User: A lone histidine sits among acidic and hydrophobic side chains at this site on an archaeal GFO/IDH/MocA-like oxidoreductase domain-containing protein.

The target is: MSSKRVGPYNPRIRDVGIIIDLGVHDIDIMSFLLEEKVKTVYATGGKRIHPFEDFATILMTFGNTCTGLIDTNWHTPHKVRSLTVVADKGIAEVDYIEQKLILFDKEWEKDAKIERKEPLAIELDCFINYLKKNTAPPVSGEEGLHALEVAISAIDSYMNNKIIKI

The starting minibinder is: MNIDKLISLFNFPRILFALLHAAASAPGKPEEAKFFARIAFRQFDFLIDDSDPESSERLRRKLDEAKRELEEALDDDDDDDFDQ

Co-folded model of the target and the binder:
């Protein structure tokens, strides 16, 4: 599967690069969709206008034949958040900005109905409700720590030009 | 391919919750909890669109409430552990 997570530079981000700020989202998403932890990571990237990396390409292996590729930068004037999943039953194309999910193969194409919601409000309410013990956590902290570990390893990978085993 | 998992991604930025849950689940490790919380809460702060003042004020109030609730959850509430 492959993703694009790009947009304009935000100068208020001073203490992290794009791999932790944006790349971590797609690392988690790919692990979630595959139901597998990342096995290896290789990344390229660099700094152009930011104290840390402001563009990166991240390649991940998950299982025997599963791979993930992330393309991310802060040099694109328009925000793009997209994912392509190639599976045995067809292809899914996701556009998070336009809130579109298209499923297709050689014979057919279907547009999935996506209800527009307020994700930041939902997430903050969900966390407050979790702390007050009203709900079960929808995502575990272990999943987040794994994604962050892989992001840190991707930084090490691009800086040292080597494949990292997770 | 699980279509329901794909649909779920549109309305829940998973990683931000996951990092906050990790922070809340490690009360005996204050430096790790602080790091995870800082990563997540800063991303919320950056994602709030200030061009709509009513919406952004509401979201910042929720963000401040989440910060307070996490801080309370991490505090050692041992009223029974007095000094003799």
């Amino acid at each position: 599967m492959s993703s694009k997570r790009v947009g304009p530079y935000n100068p208020r981000i001073r203490d992290v690069g794009i791999i932790i700020d944006l790349g971590v989202h797609d690392i988690d998403i790919m692990s979630f969709l595959l139901e597998e932890k990342v096995k290896t990571v290789y990344a390229t990237g660099g700094k152009r206008i930011h104290p840390f990396e402001d563009f990166a390409t991240i390649l991940m292996t998950f299982g025997n034949t599963c791979t993930g590729l992330i393309d991310t930068n802060w040099h694109t004037p328009h925000k793009v958040r997209s994912l392509t999943v190639v599976a045995d039953k067809g292809i899914a194309e996701v556009d998070y900005i336009e809130q579109k999910l298209i499923l297709f193969d050689k014979e057919w194409e279907k547009d999935a109905k996506i209800e527009r919601k307020e994700p930041l409000a939902i997430e903050l309410d969900c966390f407050i409700n979790y702390l007050k013990k009203n709900t079960a956590p929808p995502v575990s902290g272990e999943e987040g720590l794994h994604a962050l570990e892989v992001a840190i390893s991707a930084i090490d990978s691009y800086m040292n030009n080597k494949i990292i085993k997770i | 391919m699980n279509i329901d998992k794909l649909i779920s991604l549109f309305n829940f930025p998973r990683i931000l919750f996951a990092l906050l849950h990790a922070a809340a689940s490690a009360p005996g490790k204050p430096e790790e909890a602080k790091f995870f919380a800082r990563i997540a809460f800063r991303q919320f702060d950056f994602l709030i669109d200030d061009s709509d003042p009513e919406s952004s004020e509401r979201l910042r109030r929720k963000l401040d409430e989440a910060k307070r609730e996490l801080e309370e959850a991490l505090d050692d509430d041992d009223d029974d552990d007095f000094d003799q």

How should I read the binder's mutants?

Advisor: Each is built on the running best and compared with it. All structures and binding effects here are computed, not measured.

User: Do L to Y at position 9 and L to D at position 16 leave affinity intact?

Advisor: Yes, predicted affinity is about the same, and neither is kept. In helix 1, Y9 trades the target's L33 for hydrogen bonds to D28 and the H25 backbone. In helix 2, D16 stops packing on H25 and nears the target's like-charged E123. The effects may cancel.

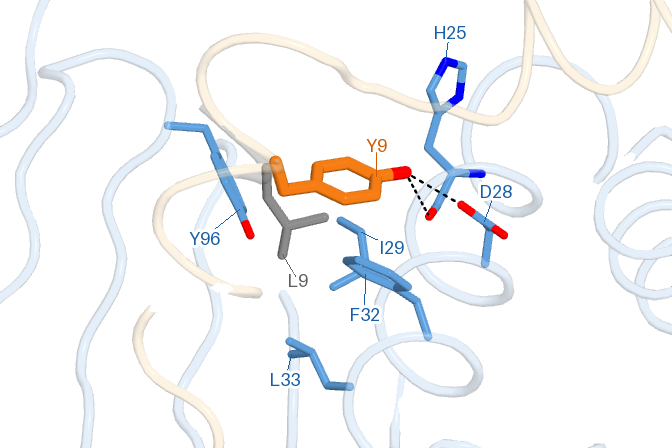
L to Y at position 9, with target H25, D28, I29 and F32 in blue, the old side chain gray and the new orange. These views use one predicted model apiece and draw its polar contacts as dashes; the text counts only contacts that most of the models share.

User: Summarise the consequence of I to V at position 3 with R to M at position 14.

Advisor: Greatly reduced predicted binding. V3 still touches the target's L103, but neutral methionine forfeits loop residue R14's salt bridges to target D28 and E143, the likelier cause.

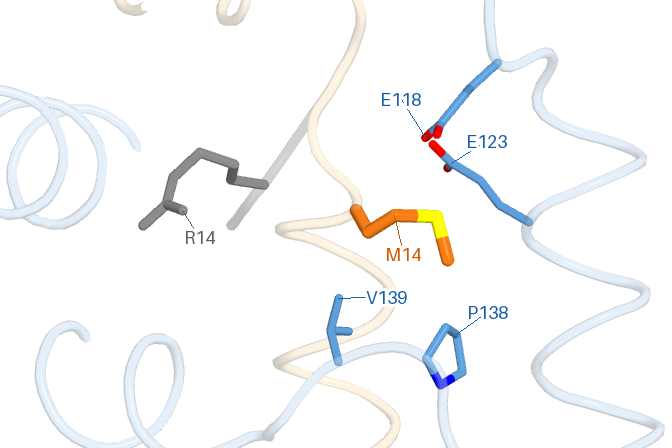
R to M at position 14, old binder overlaid on the new pose, near target E123 and V139.

User: Categorise F to Y at position 36 with A to F at position 73.

Advisor: Affinity-enhancing in the model, giving a new running best. In helix 3, Y36 preserves ring packing on target L145 and L148. In helix 4, F73 rests against target L131, which alanine only grazes. That added hydrophobic contact may help, though neither substitution is tested alone.

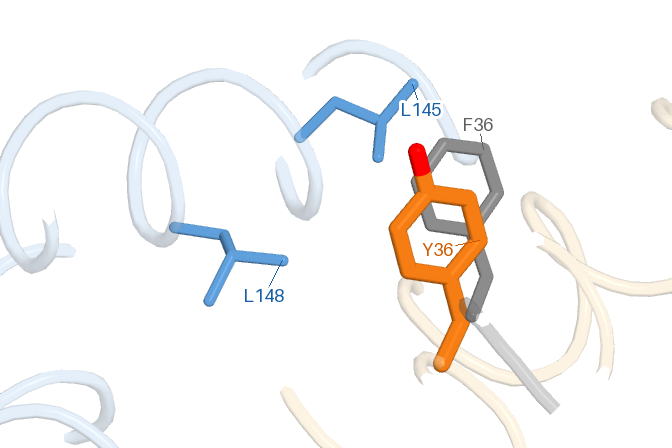
F to Y at position 36, beside target L145 and L148.

User: How do N to Q at position 11 and L to A at position 47 change binding?

Advisor: They boost predicted binding, and both carry forward. The longer Q11 stays against target K117 and hydrogen-bonds to the E115 backbone. A47 still touches target L120, so leucine's bulk seems unnecessary.

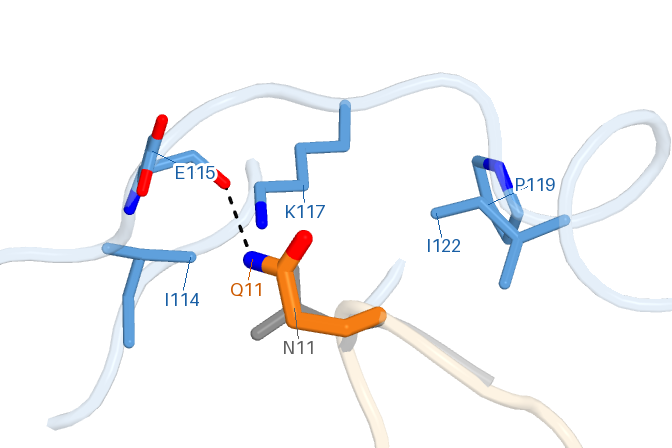
N to Q at position 11, near target E115 and K117.

User: Does affinity hold with S to F at position 25 and F to M at position 44?

Advisor: No, predicted affinity drops. F25 gains packing on target G141 and E142, but M44 loses the ring's contact with target L120, perhaps outweighing that gain.

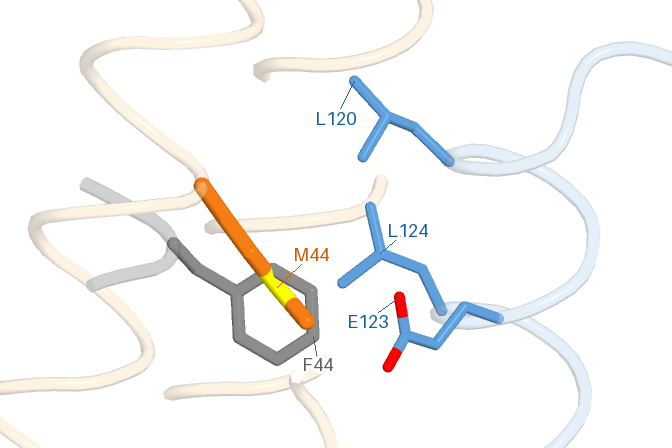
F to M at position 44, near target L120, E123 and L124.

User: Sum up I to L at position 3 with L to A at position 9.

Advisor: Much weaker predicted binding. L3 retains the target's L103. L9 spans target I29, F32 and L33, whereas alanine reaches only F32. Since tyrosine appears tolerated, position 9 probably needs bulk.

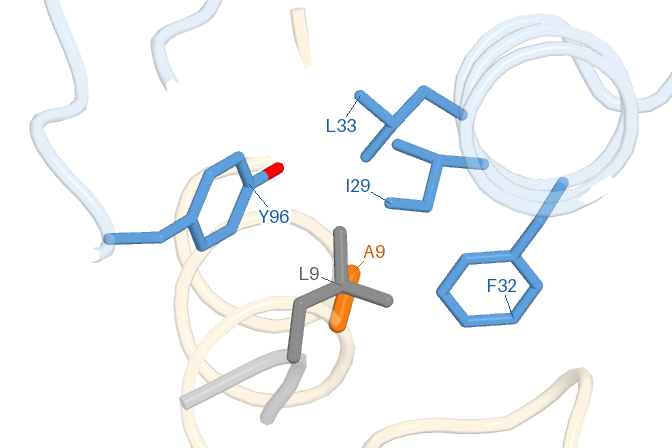
L to A at position 9, facing target I29, F32 and L33.

User: How would you class A to S at position 22 with L to I at position 70?

Advisor: Strongly affinity-reducing, by prediction. S22 keeps target G141 and L145 and adds a hydrogen bond to the G141 backbone, while I70 keeps target F127. The binder's A24 loses F127, but the contacts hardly explain so large a fall.

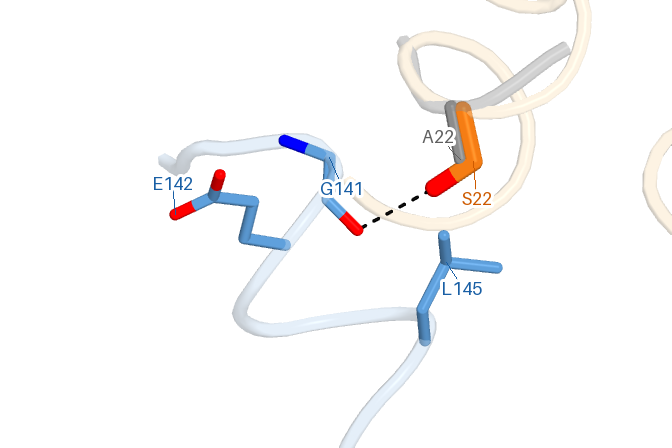
A to S at position 22, beside target G141 and L145.

User: What do F to S at position 12 and K to L at position 62 do?

Advisor: They sharply erode predicted binding. Loop residue F12 nestles against target E123, C126, P138 and V139; serine offers just a hydrogen bond to E123. L62 keeps some packing but loses lysine's salt bridge to target D125. Either loss could matter.

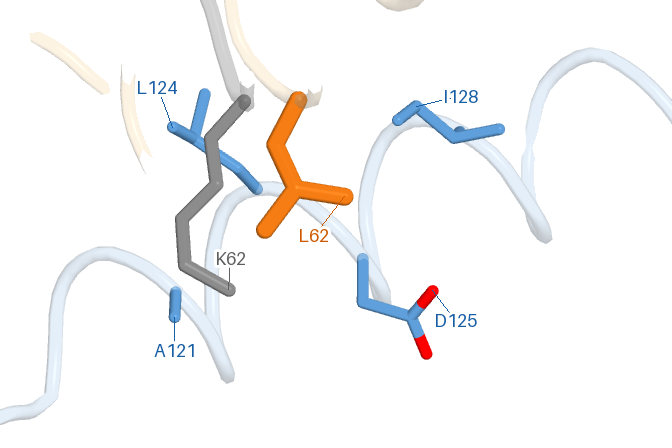
K to L at position 62, near target A121, L124 and D125.

User: Is affinity preserved with R to Y at position 42 and R to F at position 58?

Advisor: Yes, predicted affinity is roughly unchanged, and the running best stays. Salt bridges to target D15 and E118 disappear and the rings scarcely touch the target, suggesting both bridges are dispensable.

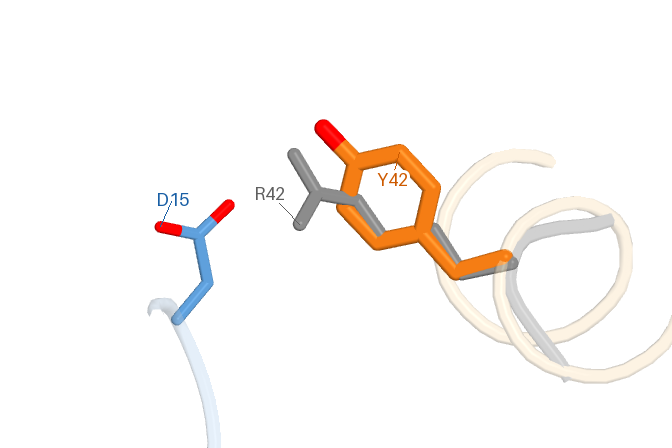
R to Y at position 42, near target D15.

User: Summarise R to F at position 14 with F to R at position 46.

Advisor: Greatly reduced binding is predicted. F14 packs on target P138 and V139 but cannot pair with D28 and E143. R46 trades packing on target R12 for a salt bridge to D21, apparently no compensation.

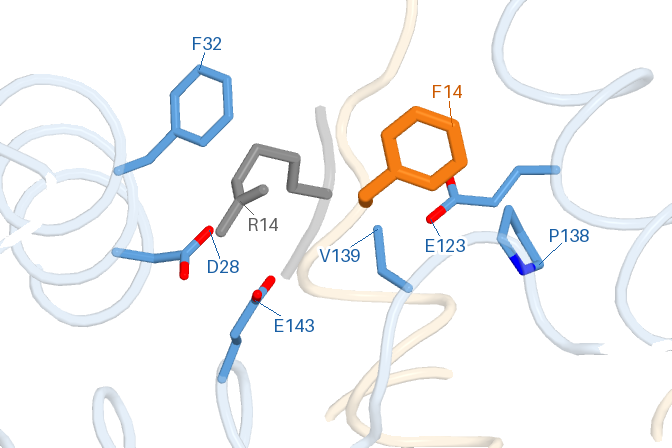
R to F at position 14, near target D28, P138, V139 and E143.

User: Categorise F to Y at position 12 with A to P at position 47.

Advisor: Strongly affinity-reducing in the model. Y12 retains only target E123, perhaps because its hydroxyl suits the hydrophobic pocket poorly. P47 loses target L120 and may distort helix 3.

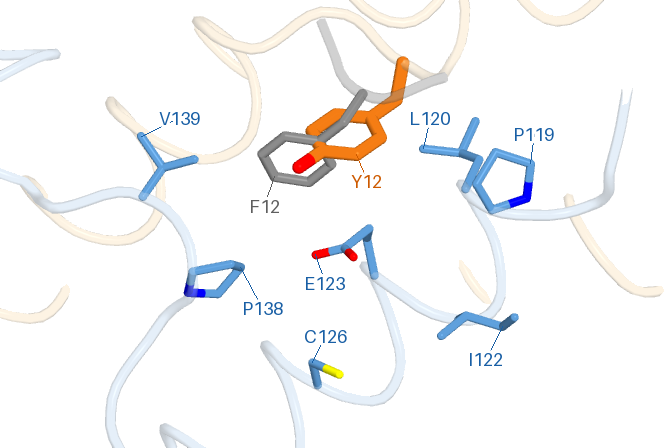
F to Y at position 12, near target E123, C126, P138 and V139.

User: How is binding affected by F to I at position 17 and R to K at position 42?

Advisor: Predicted binding falls steeply. In helix 2, F17 contacts target C126, F127, Y130 and P137 through V139; isoleucine touches only E123. K42 loses target D15, but that bridge looks dispensable, which points to position 17.

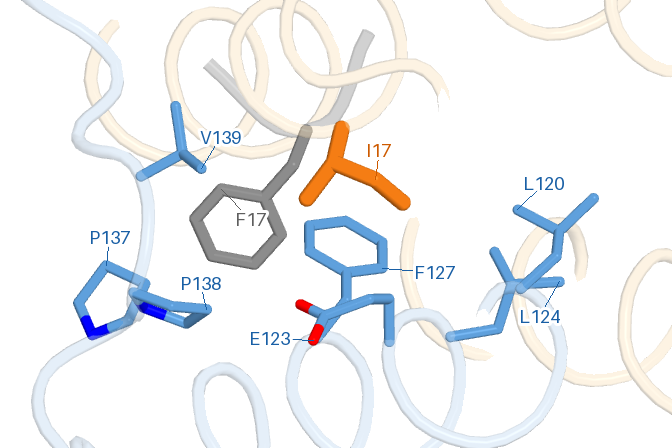
F to I at position 17, near target E123, F127 and P138.

User: Do R to P at position 14 and Y to R at position 36 leave affinity intact?

Advisor: No, predicted affinity plunges. P14 keeps only target V139, losing both salt bridges as methionine and phenylalanine do. R36 loses target L148 and brings charge to a hydrophobic patch.

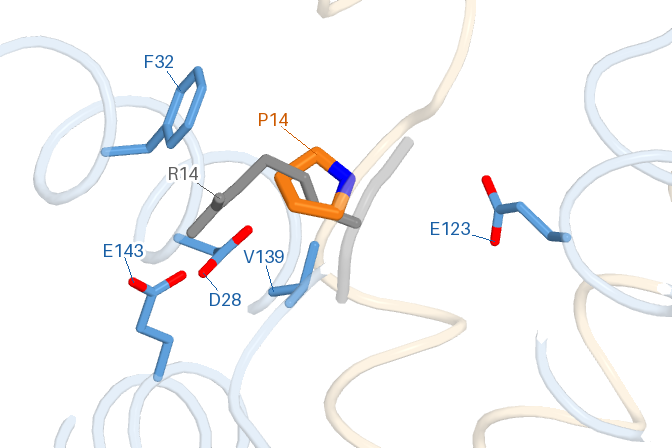
R to P at position 14, near target D28, V139 and E143.

User: What is the consequence of L to P at position 19 with F to M at position 35?

Advisor: Far weaker modelled binding. M35 picks up target V16, but P19 abandons target G144 and L148. Lacking a backbone NH, proline probably disrupts helix 2.

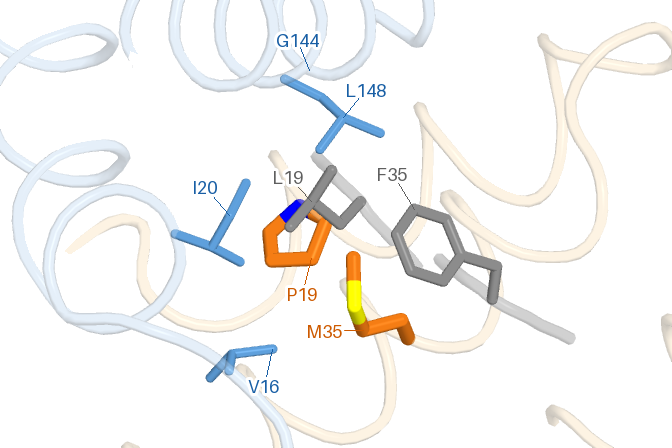
L to P at position 19 and F to M at position 35, near target V16, G144 and L148.

User: Classify L to I at position 6 with F to W at position 17.

Advisor: Strongly affinity-reducing, as computed. I6 keeps target L33 and L101. W17 loses target C126, V139 and a backbone hydrogen bond to E123. Taken with isoleucine, this suggests a pocket shaped for phenylalanine.

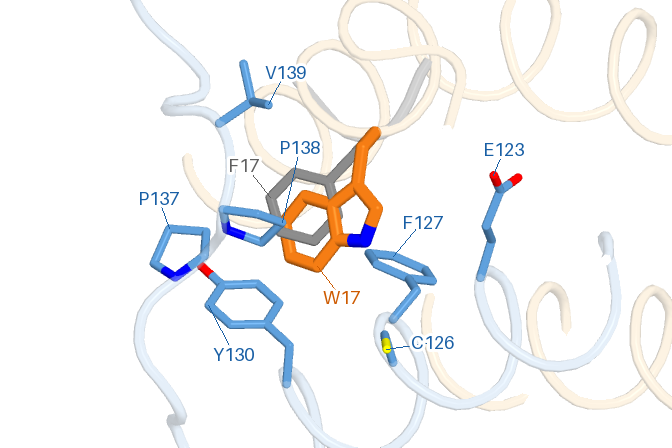
F to W at position 17, near target C126, F127, Y130 and V139.

User: How do L to D at position 16 and D to P at position 52 change binding?

Advisor: They boost predicted binding, and both are kept. D16 replaces packing on target H25 with a hydrogen bond, this time without crowding E123. Loop position 52 makes no lasting contact either way, though proline may stiffen it. Since the earlier D16 mutant is neutral, aspartate cannot take sole credit.

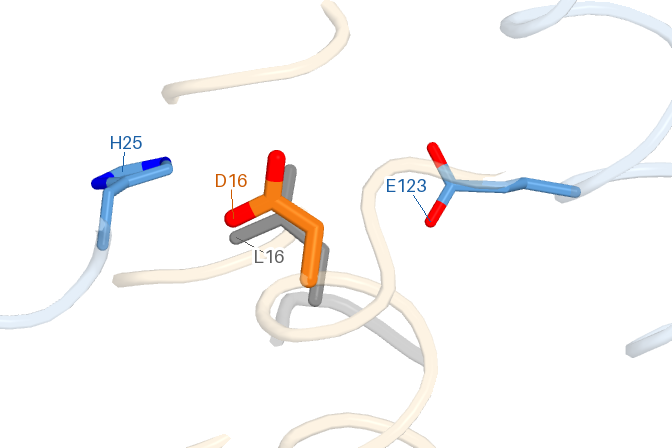
L to D at position 16, near target H25 and E123.

User: Which design is best overall?

Advisor: That last mutant, with Q11, D16, Y36, A47, P52 and F73. It is predicted to bind far better than the start, with a confidently modelled interface.

Its sequence is: MNIDKLISLFQFPRIDFALLHAAASAPGKPEEAKFYARIAFRQFDFAIDDSPPESSERLRRKLDEAKRELEEFLDDDDDDDFDQ

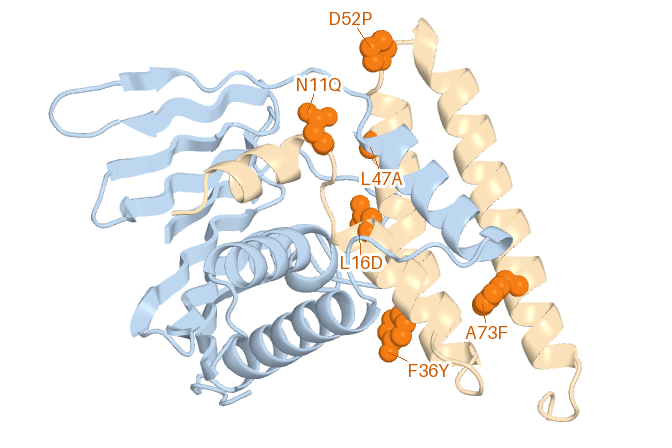
The final complex, target pale blue and binder pale orange, with changed side chains as orange spheres.

User: What does this target want from a binder?

Advisor: With substitutions always paired, the lessons are inferences. The predictions favor arginine at binder position 14, bridging target D28 and E143, and phenylalanines at 12 and 17, packed around target C126 and P138. They favor bulk at 9, leucine at 19, and rings at 36, 44 and 73 against target leucines. Glutamine suits 11, aspartate at 16 can engage target H25, and alanine suffices at 47, while the arginines at 42 and 58 look replaceable. They disfavor removing the charge at 14, resizing the rings at 12 or 17, and putting proline into the binding helices.